Editing a minibinder against CopC

The target is CopC, the copper homeostasis periplasmic binding protein of Pseudomonas aeruginosa.

Target sequence: MHSFTFRRSLALLTAGMLVSGLAQAHPKLLSSSPENNAVGAAPKAIELRFSEDLLPRFSGAKLIMTDMPGMPSSPMEVKTSASAGADPRTLLVTPAAALGKGRYRVEWRAVSSDTHPVTGTLGFEVR

Starting binder sequence: SNIPFSSDESSPLFMAIFRRKWEAYKARRAKEGKPVTSKNYAADSEKVYKKAKKEYKRVKAAQ

A model of the two together, with the target as the first chain:
């Protein structure tokens, strides 16, 4: 009985840490448009859909053009504006001007209720 | 840079201040029987963000 009770008390402390550390409370990227490694026409906007509602002030993305046809690789940040997507789980990143042909990298940051940032990248190509 | 959040929100100091206040806010709401839900993250976090920003500016100005 006492060791079972002690183990339950220890499990509650561990479960508290596990809830914070399980990352089940932190967002996962579920889908994007363009998809990672997509090749196609210039998107008018980049959408990132996550598994949890985000804290808007702490979540967003950066767009980098990594390559242009016929030019040496020279990564350049692309001017964008960010907004909440159609729902609170979606980041919408809108380029300030139409994207030219080239390869792009999206560097994103998502923060949910646990306030621990999760970051990631995806890439696409405009032909 | 055109990242949608300011350089303050990228600061480890600001995030630490915000996290402390946000956790305290969520705990108070739960104790009042009105826990924060995901539908309210944006609105509730904005309240806490404003308080955290004031404290952050005060702490930075003292350095």
């Amino acid at each position: 009985m006492h060791s079972f009770t002690f183990r339950r008390s220890l499990a509650l402390l561990t479960a508290g840490m596990l809830v914070s550390g399980l990352a089940q409370a932190h967002p996962k990227l579920l889908s994007s448009s363009p998809e990672n490694n997509a090749v196609g026409a210039a998107p008018k906007a980049i959408e990132l859909r996550f598994s949890e509602d985000l804290l808007p002030r702490f979540s967003g993305a950066k767009l980098i053009m990594t390559d242009m046809p016929g030019m040496p690789s020279s990564p350049m940040e692309v001017k964008t504006s960010a907004s909440a997507g159609a729902d609170p789980r979606t980041l919408l990143v809108t380029p300030a001007a139409a994207l030219g042909k080239g390869r792009y990298r999206v560097e994103w940051r998502a923060v949910s209720s646990d306030t621990h940032p999760v970051t990631g990248t995806l890439g696409f190509e405009v032909r | 840079s055109n990242i949608p959040f300011s350089s303050d929100e990228s600061s480890p100091l600001f995030m630490a201040i915000f996290r402390r206040k946000w956790e305290a806010y969520k705990a108070r709401r739960a104790k009042e029987g009105k826990p924060v839900t995901s539908k309210n993250y944006a609105a509730d976090s904005e309240k806490v963000y404003k308080k955290a920003k004031k404290e952050y500016k005060r702490v930075k100005a003292a350095q």

All the structures and binding effects described here were computed, and none was measured.

Round 1 made the edits S1N, I3A and F5I in the binder's N-terminal loop. S1 had hydrogen-bonded to target E77, I3 had grazed target A61 and K62, and F5 had rested on target S59, G60 and R109. With these edits, predicted binding held about steady, so the starting design remained the template, meaning the best design so far. N1 still touched E77 and I5 covered the same patch as F5, while A3 had no lasting contact. That patch apparently did not need an aromatic ring.

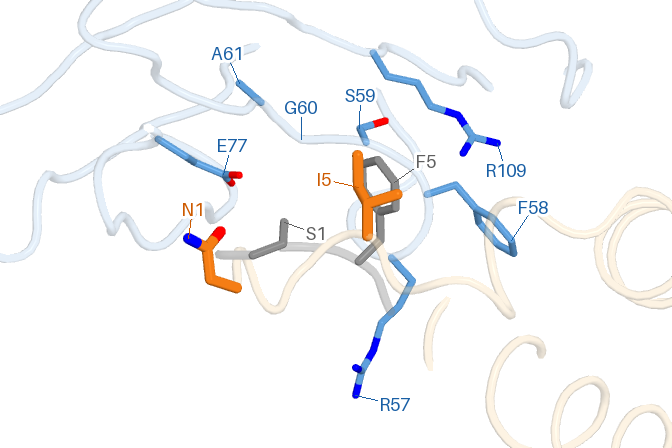
F5I and S1N near target S59, G60, E77 and R109, with old side chains in gray, new ones in orange and target residues in blue. The close-ups each come from a single predicted structure, whose polar contacts are dashed; the text counts only contacts that most of the models share.

Round 2 combined F14V and F18L in helix 1 with K39W in a loop. Both phenylalanines had leaned on target F58, F18 also met target L55 and T115, and K39 had no regular partner. In this variant, predicted recognition of CopC was far poorer than in the template. No reliable pose emerged. Smaller side chains may have left the hydrophobic cluster around target F58 underfilled, though no edit was tested alone.

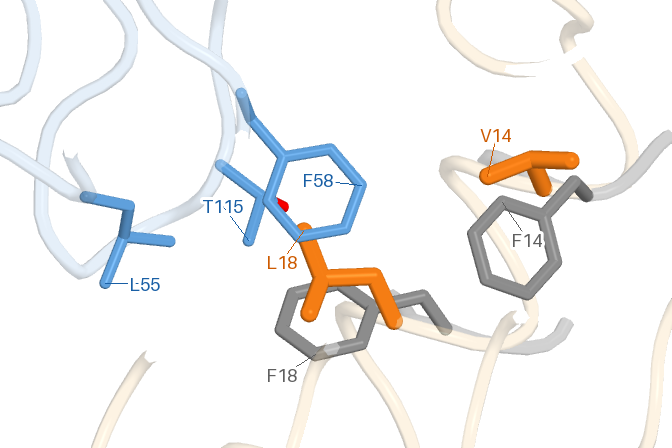
F18L and F14V beside target L55, F58 and T115.

Round 3 tried Y41L in helix 2, where tyrosine had lain against target D53, L55 and S113. In this binder, the edit boosted predicted binding, and it entered the template. Leucine kept D53 and L55 but gave up S113. A less bulky side chain may have fitted more easily, but the contacts alone did not explain the gain.

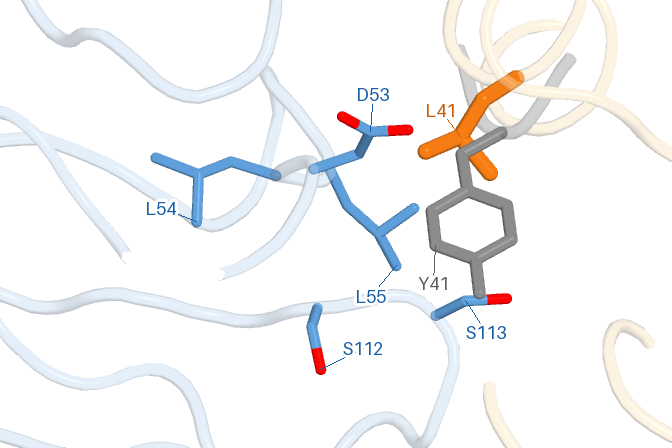
Y41L beside target D53, L55 and S113.

Round 4 made A42F at the next position, whose alanine had sat against target P56. When it was introduced, the computed verdict for binding was impairment. Phenylalanine reached no new partner, while binder P4 lost target S59 and binder E9 lost its backbone hydrogen bond to target R109. The ring probably took up too much room and disturbed the fit elsewhere.

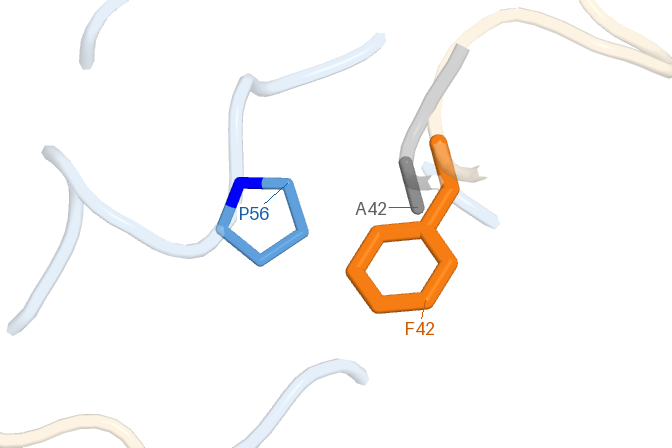
A42F next to target P56.

Round 5 put F5Y, D8E and S10P into the N-terminal loop. In the template, F5 had touched target G60, A61, K62, W108 and R109, D8 had no stable contact, and S10 had brushed target R109. Modeling suggested that the binder gained a great deal of affinity, and all three edits were carried forward. The pose shifted. Y5 settled on target P56, S59, A82, S83, A84 and L91, P10 met target F58, and E8 skimmed target R109. Binder I3 and P4 also picked up target R57. Proline plausibly stiffened the loop in a shape that suited the tyrosine's new site, but this round could not divide the credit.

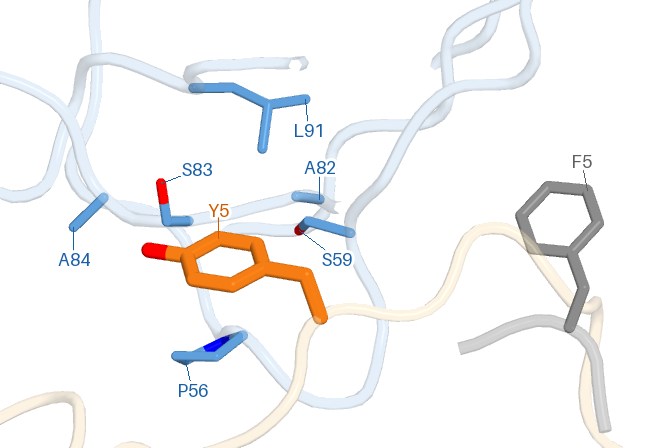
F5Y with target P56, S59, A82, S83, A84 and L91, the old binder overlaid on the new pose.

Round 6 combined E8A, K26M, A42L and E46W. E8 had been at the edge of target R109, K26 had hydrogen-bonded to the backbone of target S113, A42 had touched target P56, and E46 had formed a salt bridge with target R57. The computed effect on binding was strongly unfavorable. A8 made no steady contact, M26 hardly reached S113, and L42 and W46 lay against P56 and R57, respectively. The N-terminal loop also lost contacts. Removing the hydrogen bond and salt bridge and adding bulk at position 42 could each have contributed.

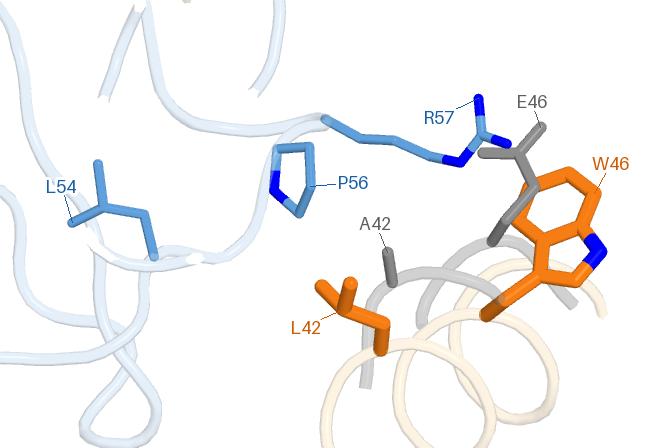
A42L and E46W near target P56 and R57.

Round 7 made Y5F, P10A and Y25F. Y5 had occupied the patch around target A82, P10 had rested on target F58, and Y25 in helix 1 had no consistent contact. With these edits, predicted binding weakened sharply. The pose moved, taking F5 back toward target A61, K62, W108 and R109. A10 only grazed R109, and F25 stayed uninvolved. This resembled the arrangement before round 5, suggesting that Y5, P10 or both had held the newer one.

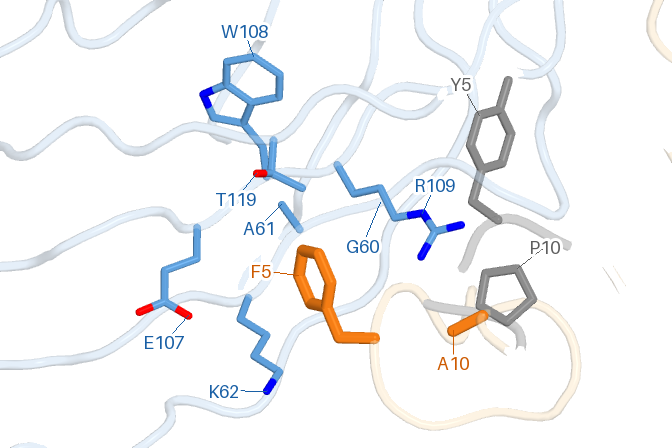
Y5F and P10A near target K62, W108 and R109, the old binder overlaid on the new pose.

Round 8 made Y5F alone, removing just the hydroxyl from the ring that sat on target P56, S59, A82 to A84 and L91. In the Y5F variant, modeled recognition was poorer than in the template. The ring stayed on its patch, but binder S6 lost its backbone hydrogen bond with target P56, and binder S7 traded target G60 for K62. The hydroxyl seemed to help seat the loop, although removing it was not enough to reproduce the shift of round 7.

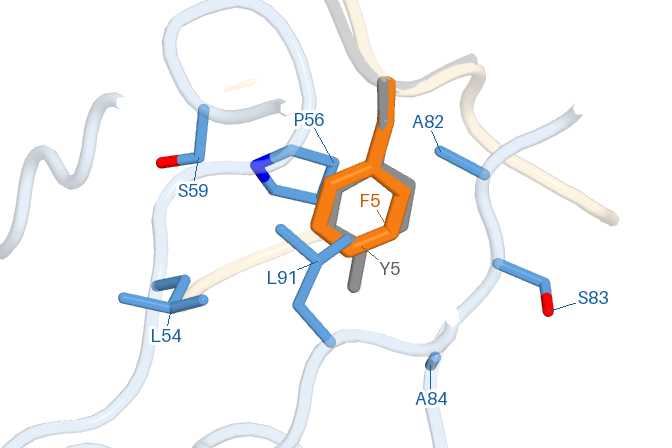
Y5F among target P56, S59, A82, S83, A84 and L91.

Round 9 combined I3P, Y5F, S6D and E23N. I3 had touched target P56 and R57, Y5 had filled its usual patch, S6 had made backbone-to-backbone hydrogen bonds with target P56, S59 and G60, and E23 had just reached target S113. In this binder, the edits reduced predicted binding. P3 and D6 kept only glancing contacts, N23 had none that lasted, and F5 lay on target F58, S59 and G60. The lost backbone pairing and the displaced ring were both likely costs.

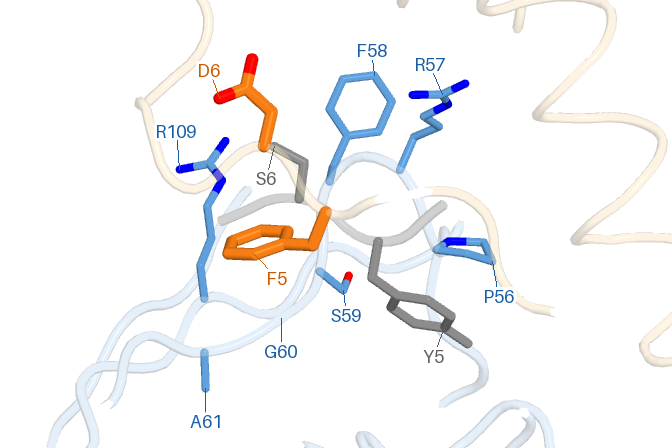
Y5F and S6D near target R57, F58, S59 and G60.

Round 10 joined Y5F and P10A with E23D and A42I. Y5 had lain by target A82, P10 on target F58 and A42 on target P56, with E23 at the fringe of target S113. Once these were introduced, the predicted verdict was severe impairment. The pose shifted, with F5 on target G60, A61, K62 and R109 and A10 off F58. D23 had no steady partner, and I42 still met P56. The likeness to round 7 pointed to the missing proline, though bulk at position 42 may have added to the loss.

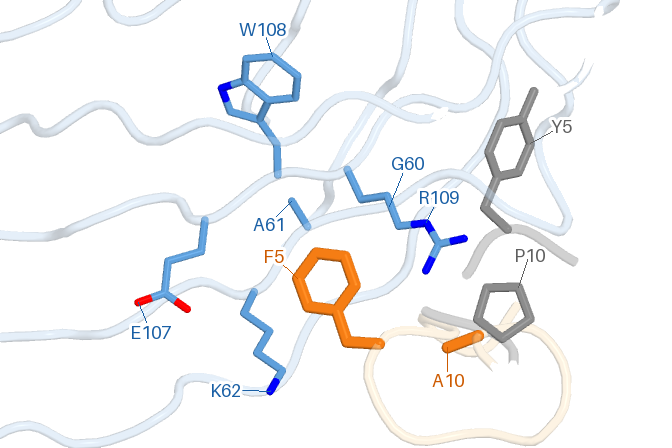
Y5F and P10A near target G60, A61, K62 and R109, the old binder overlaid on the new pose.

Round 11 tried L41Y, restoring tyrosine where leucine had touched target D53 and L55. Modeling suggested that the binder lost affinity. Yet tyrosine added contact with target L54 and S113 and hydrogen-bonded to the backbones of D53 and S113. Meanwhile, binder S6 lost its bond with target P56. Accommodating the ring may have cost the binder its best fit elsewhere, so richer local contacts were a poor guide here.

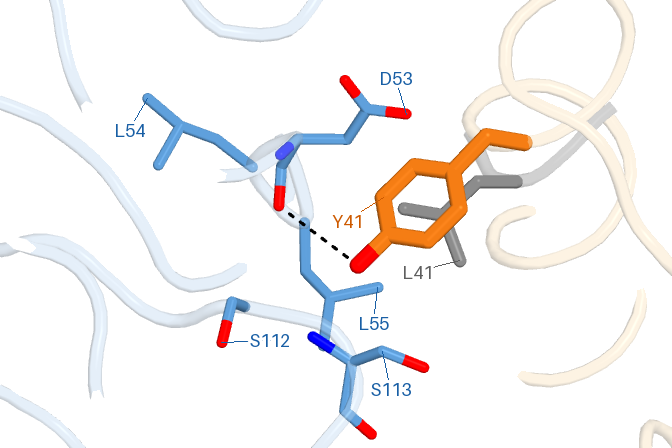
L41Y beside target D53, L54, L55 and S113.

Round 12 made S6T, E9R, F18V and S45E. S6 had paired with the target backbone, E9 had lain against target R109, F18 had nestled among target L55, F58 and T115, and S45 had brushed target L55 and P56. The predicted effect on binding was very unfavorable. With no dependable pose, the cause stayed uncertain. Shrinking F18 echoed round 2, and a longer, charged residue at position 45 may have suited its nonpolar neighbors badly.

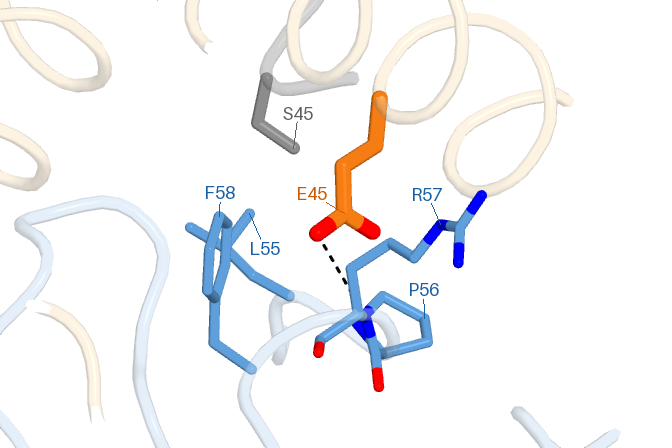
S45E near target L55, P56, R57 and F58.

Round 13 tried S6E alone, at the serine whose backbone had bonded to target P56, S59 and G60. With S6E, predicted binding weakened. Glutamate gained a salt bridge with target R57 and a backbone hydrogen bond to target R109, but of the original bonds only that with S59 survived. Binder S7 also left target G60 and A61. The new polar contacts apparently could not make up for the loop's altered fit.

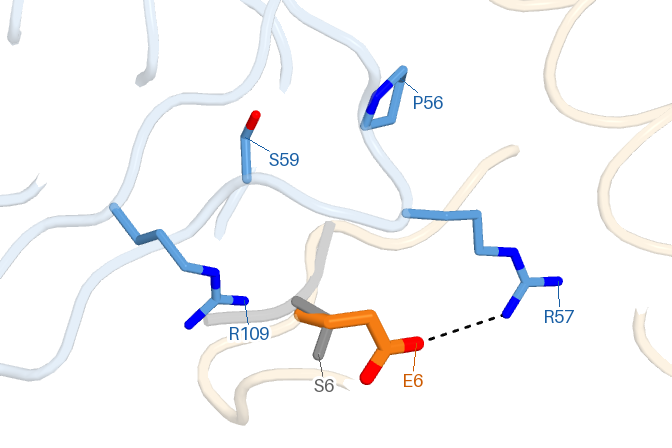
S6E near target P56, R57, S59 and R109.

Round 14 made S6Y at the same backbone-paired serine. In this variant, computed recognition of CopC was poorer than in the template. Again only the bond with target S59 remained and binder S7 came away from target G60 and A61, while binder I3 lost target R57. Since an acid and an aromatic behaved alike, serine's small size probably helped the backbones lie close together.

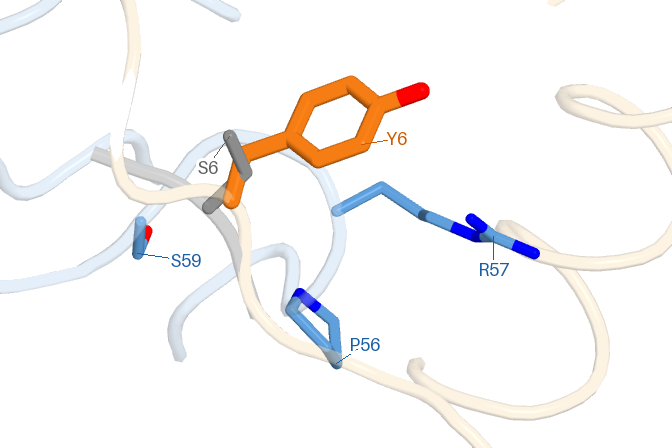
S6Y near target P56, R57 and S59.

Round 15 combined E9K, N40T, L41R and E46D. E9 had touched target R109, N40 had no regular contact, L41 had rested on target D53 and L55, and E46 had paired with target R57. In this binder, the edits boosted predicted binding, and all four joined the template. R41 kept leucine's contacts and added a salt bridge with D53. D46 retained the bridge to R57, K9 stayed against R109, and T40 remained uninvolved. Binder W22 and K26 also gained hydrogen bonds to target S113. Arginine's flexible stem and complementary charge offered the likeliest explanation, but L41R was never isolated.

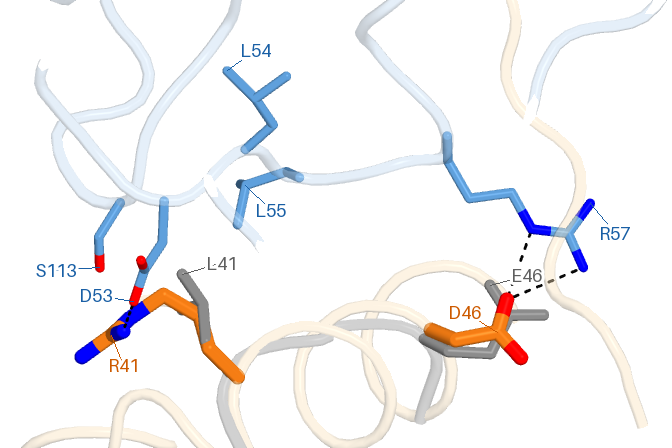
L41R and E46D near target D53, L55 and R57.

Round 16 made I3A, F14L and M15L. I3 had contacted target P56 and R57, F14 target F58, and M15 target F58 and T115. Modeling suggested that the binder roughly retained its affinity, and the template was unchanged. A3 kept P56, L14 only skimmed F58, and L15 touched F58 and target P117. These positions seemed forgiving, which made F18L a stronger suspect for round 2.

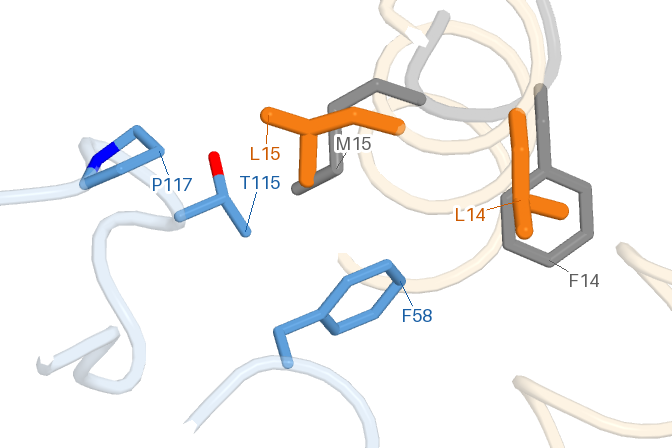
M15L and F14L beside target F58, T115 and P117.

Round 17 combined K9E, P10A, R19Q and R41E. K9 had touched target R109, P10 had sat on target F58, R19 had hydrogen-bonded to target T115, and R41 had bridged to target D53. When these went in, the computed verdict was heavy impairment. The pose shifted, E9 replaced residue 10 against F58, and Q19 touched T115 without hydrogen bonds. E41 bonded to target S113 but brought its negative charge close to D53. Repulsion, lost bonds and a looser loop were all plausible causes.

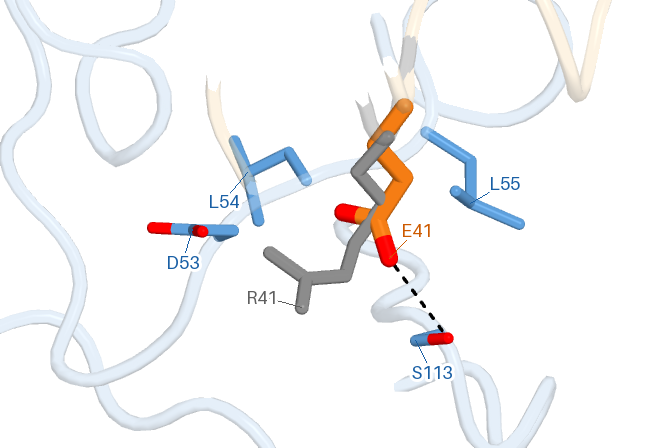
R41E beside target D53, L55 and S113.

Round 18 tried S38I in the loop between the helices, where serine had hydrogen-bonded to target D53. The predicted effect on binding was essentially null, so the template kept serine. Isoleucine lay against target D53 and P88, and that packing perhaps offset the hydrogen bonds lost here and at binder S6 and W22.

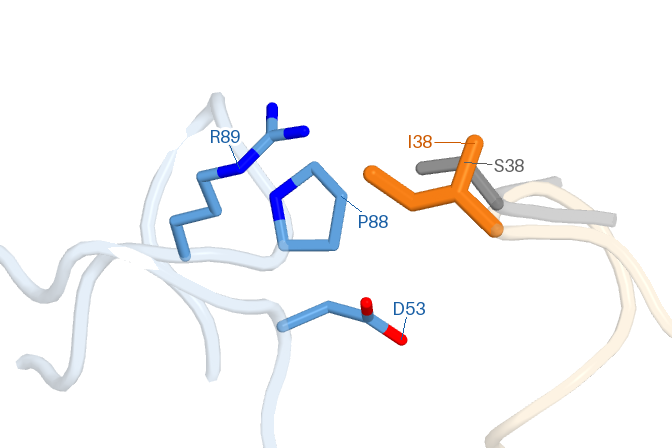
S38I near target D53, P88 and R89.

Round 19 made I3P, S6D, P10S and R41L. I3 had touched target P56 and R57, S6 had paired with the target backbone, P10 had met target F58, and R41 had formed the salt bridge with target D53. With these edits, predicted binding weakened greatly. The pose shifted, P3 and D6 lost steady contact, and S10 merely grazed target R109. L41 touched target D53 and S113 with no salt bridge, and binder Y5 left target P56 and S59. Every variant that gave up P10 had shifted like this, which implicated the proline even though it never changed alone.

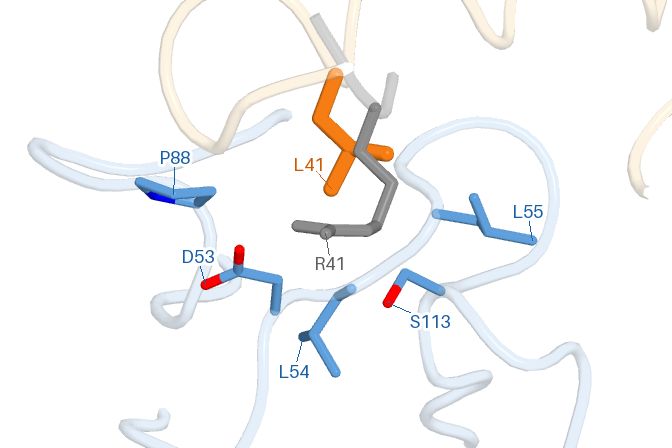
R41L near target D53, L55 and S113.

The best design overall was the template from round 15, which differed from the start by F5Y, D8E, E9K, S10P, N40T, Y41R and E46D. It was predicted to bind far better than the starting design, with a confidently modeled interface.

Final binder sequence: SNIPYSSEKPSPLFMAIFRRKWEAYKARRAKEGKPVTSKTRAADSDKVYKKAKKEYKRVKAAQ

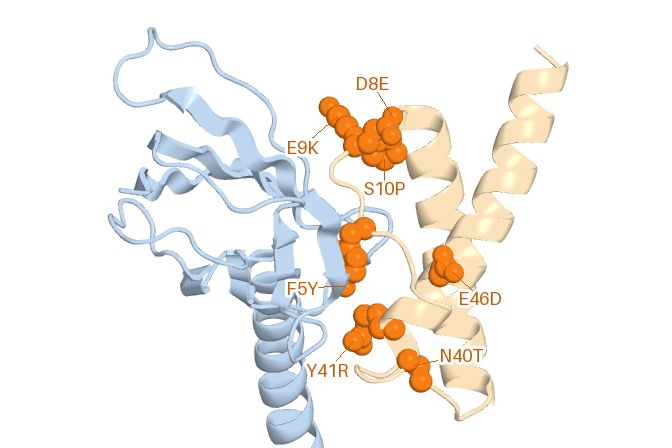
The whole final complex, with the target in pale blue, the binder in pale orange and side chains that differ from the start as orange spheres.

The predictions favored a binder whose N-terminal loop lay closely along target P56 to G60. That meant tyrosine at binder position 5 for the patch around target A82 and L91, a small serine at 6 to allow backbone pairing, and probably proline at 10 against target F58. In helix 1, they favored keeping the aromatic F18 among target L55, F58 and T115, and the hydrogen-bond donors R19 and K26 facing target T115 and S113, although that evidence came only from combined edits. Binder W22 also bonded to S113 but was never varied.

In helix 2, the favored designs had leucine or arginine at 41 beside target D53 and L55, a small alanine at 42 against target P56, and an acid at 46 for target R57. Binder positions 3, 14, 15 and 38 tolerated some change. The predictions argued against phenylalanine at 5 or 42, large side chains at 6 and tyrosine at 41. Less directly, they also argued against removing P10, shrinking F18 or placing a negative charge beside target D53.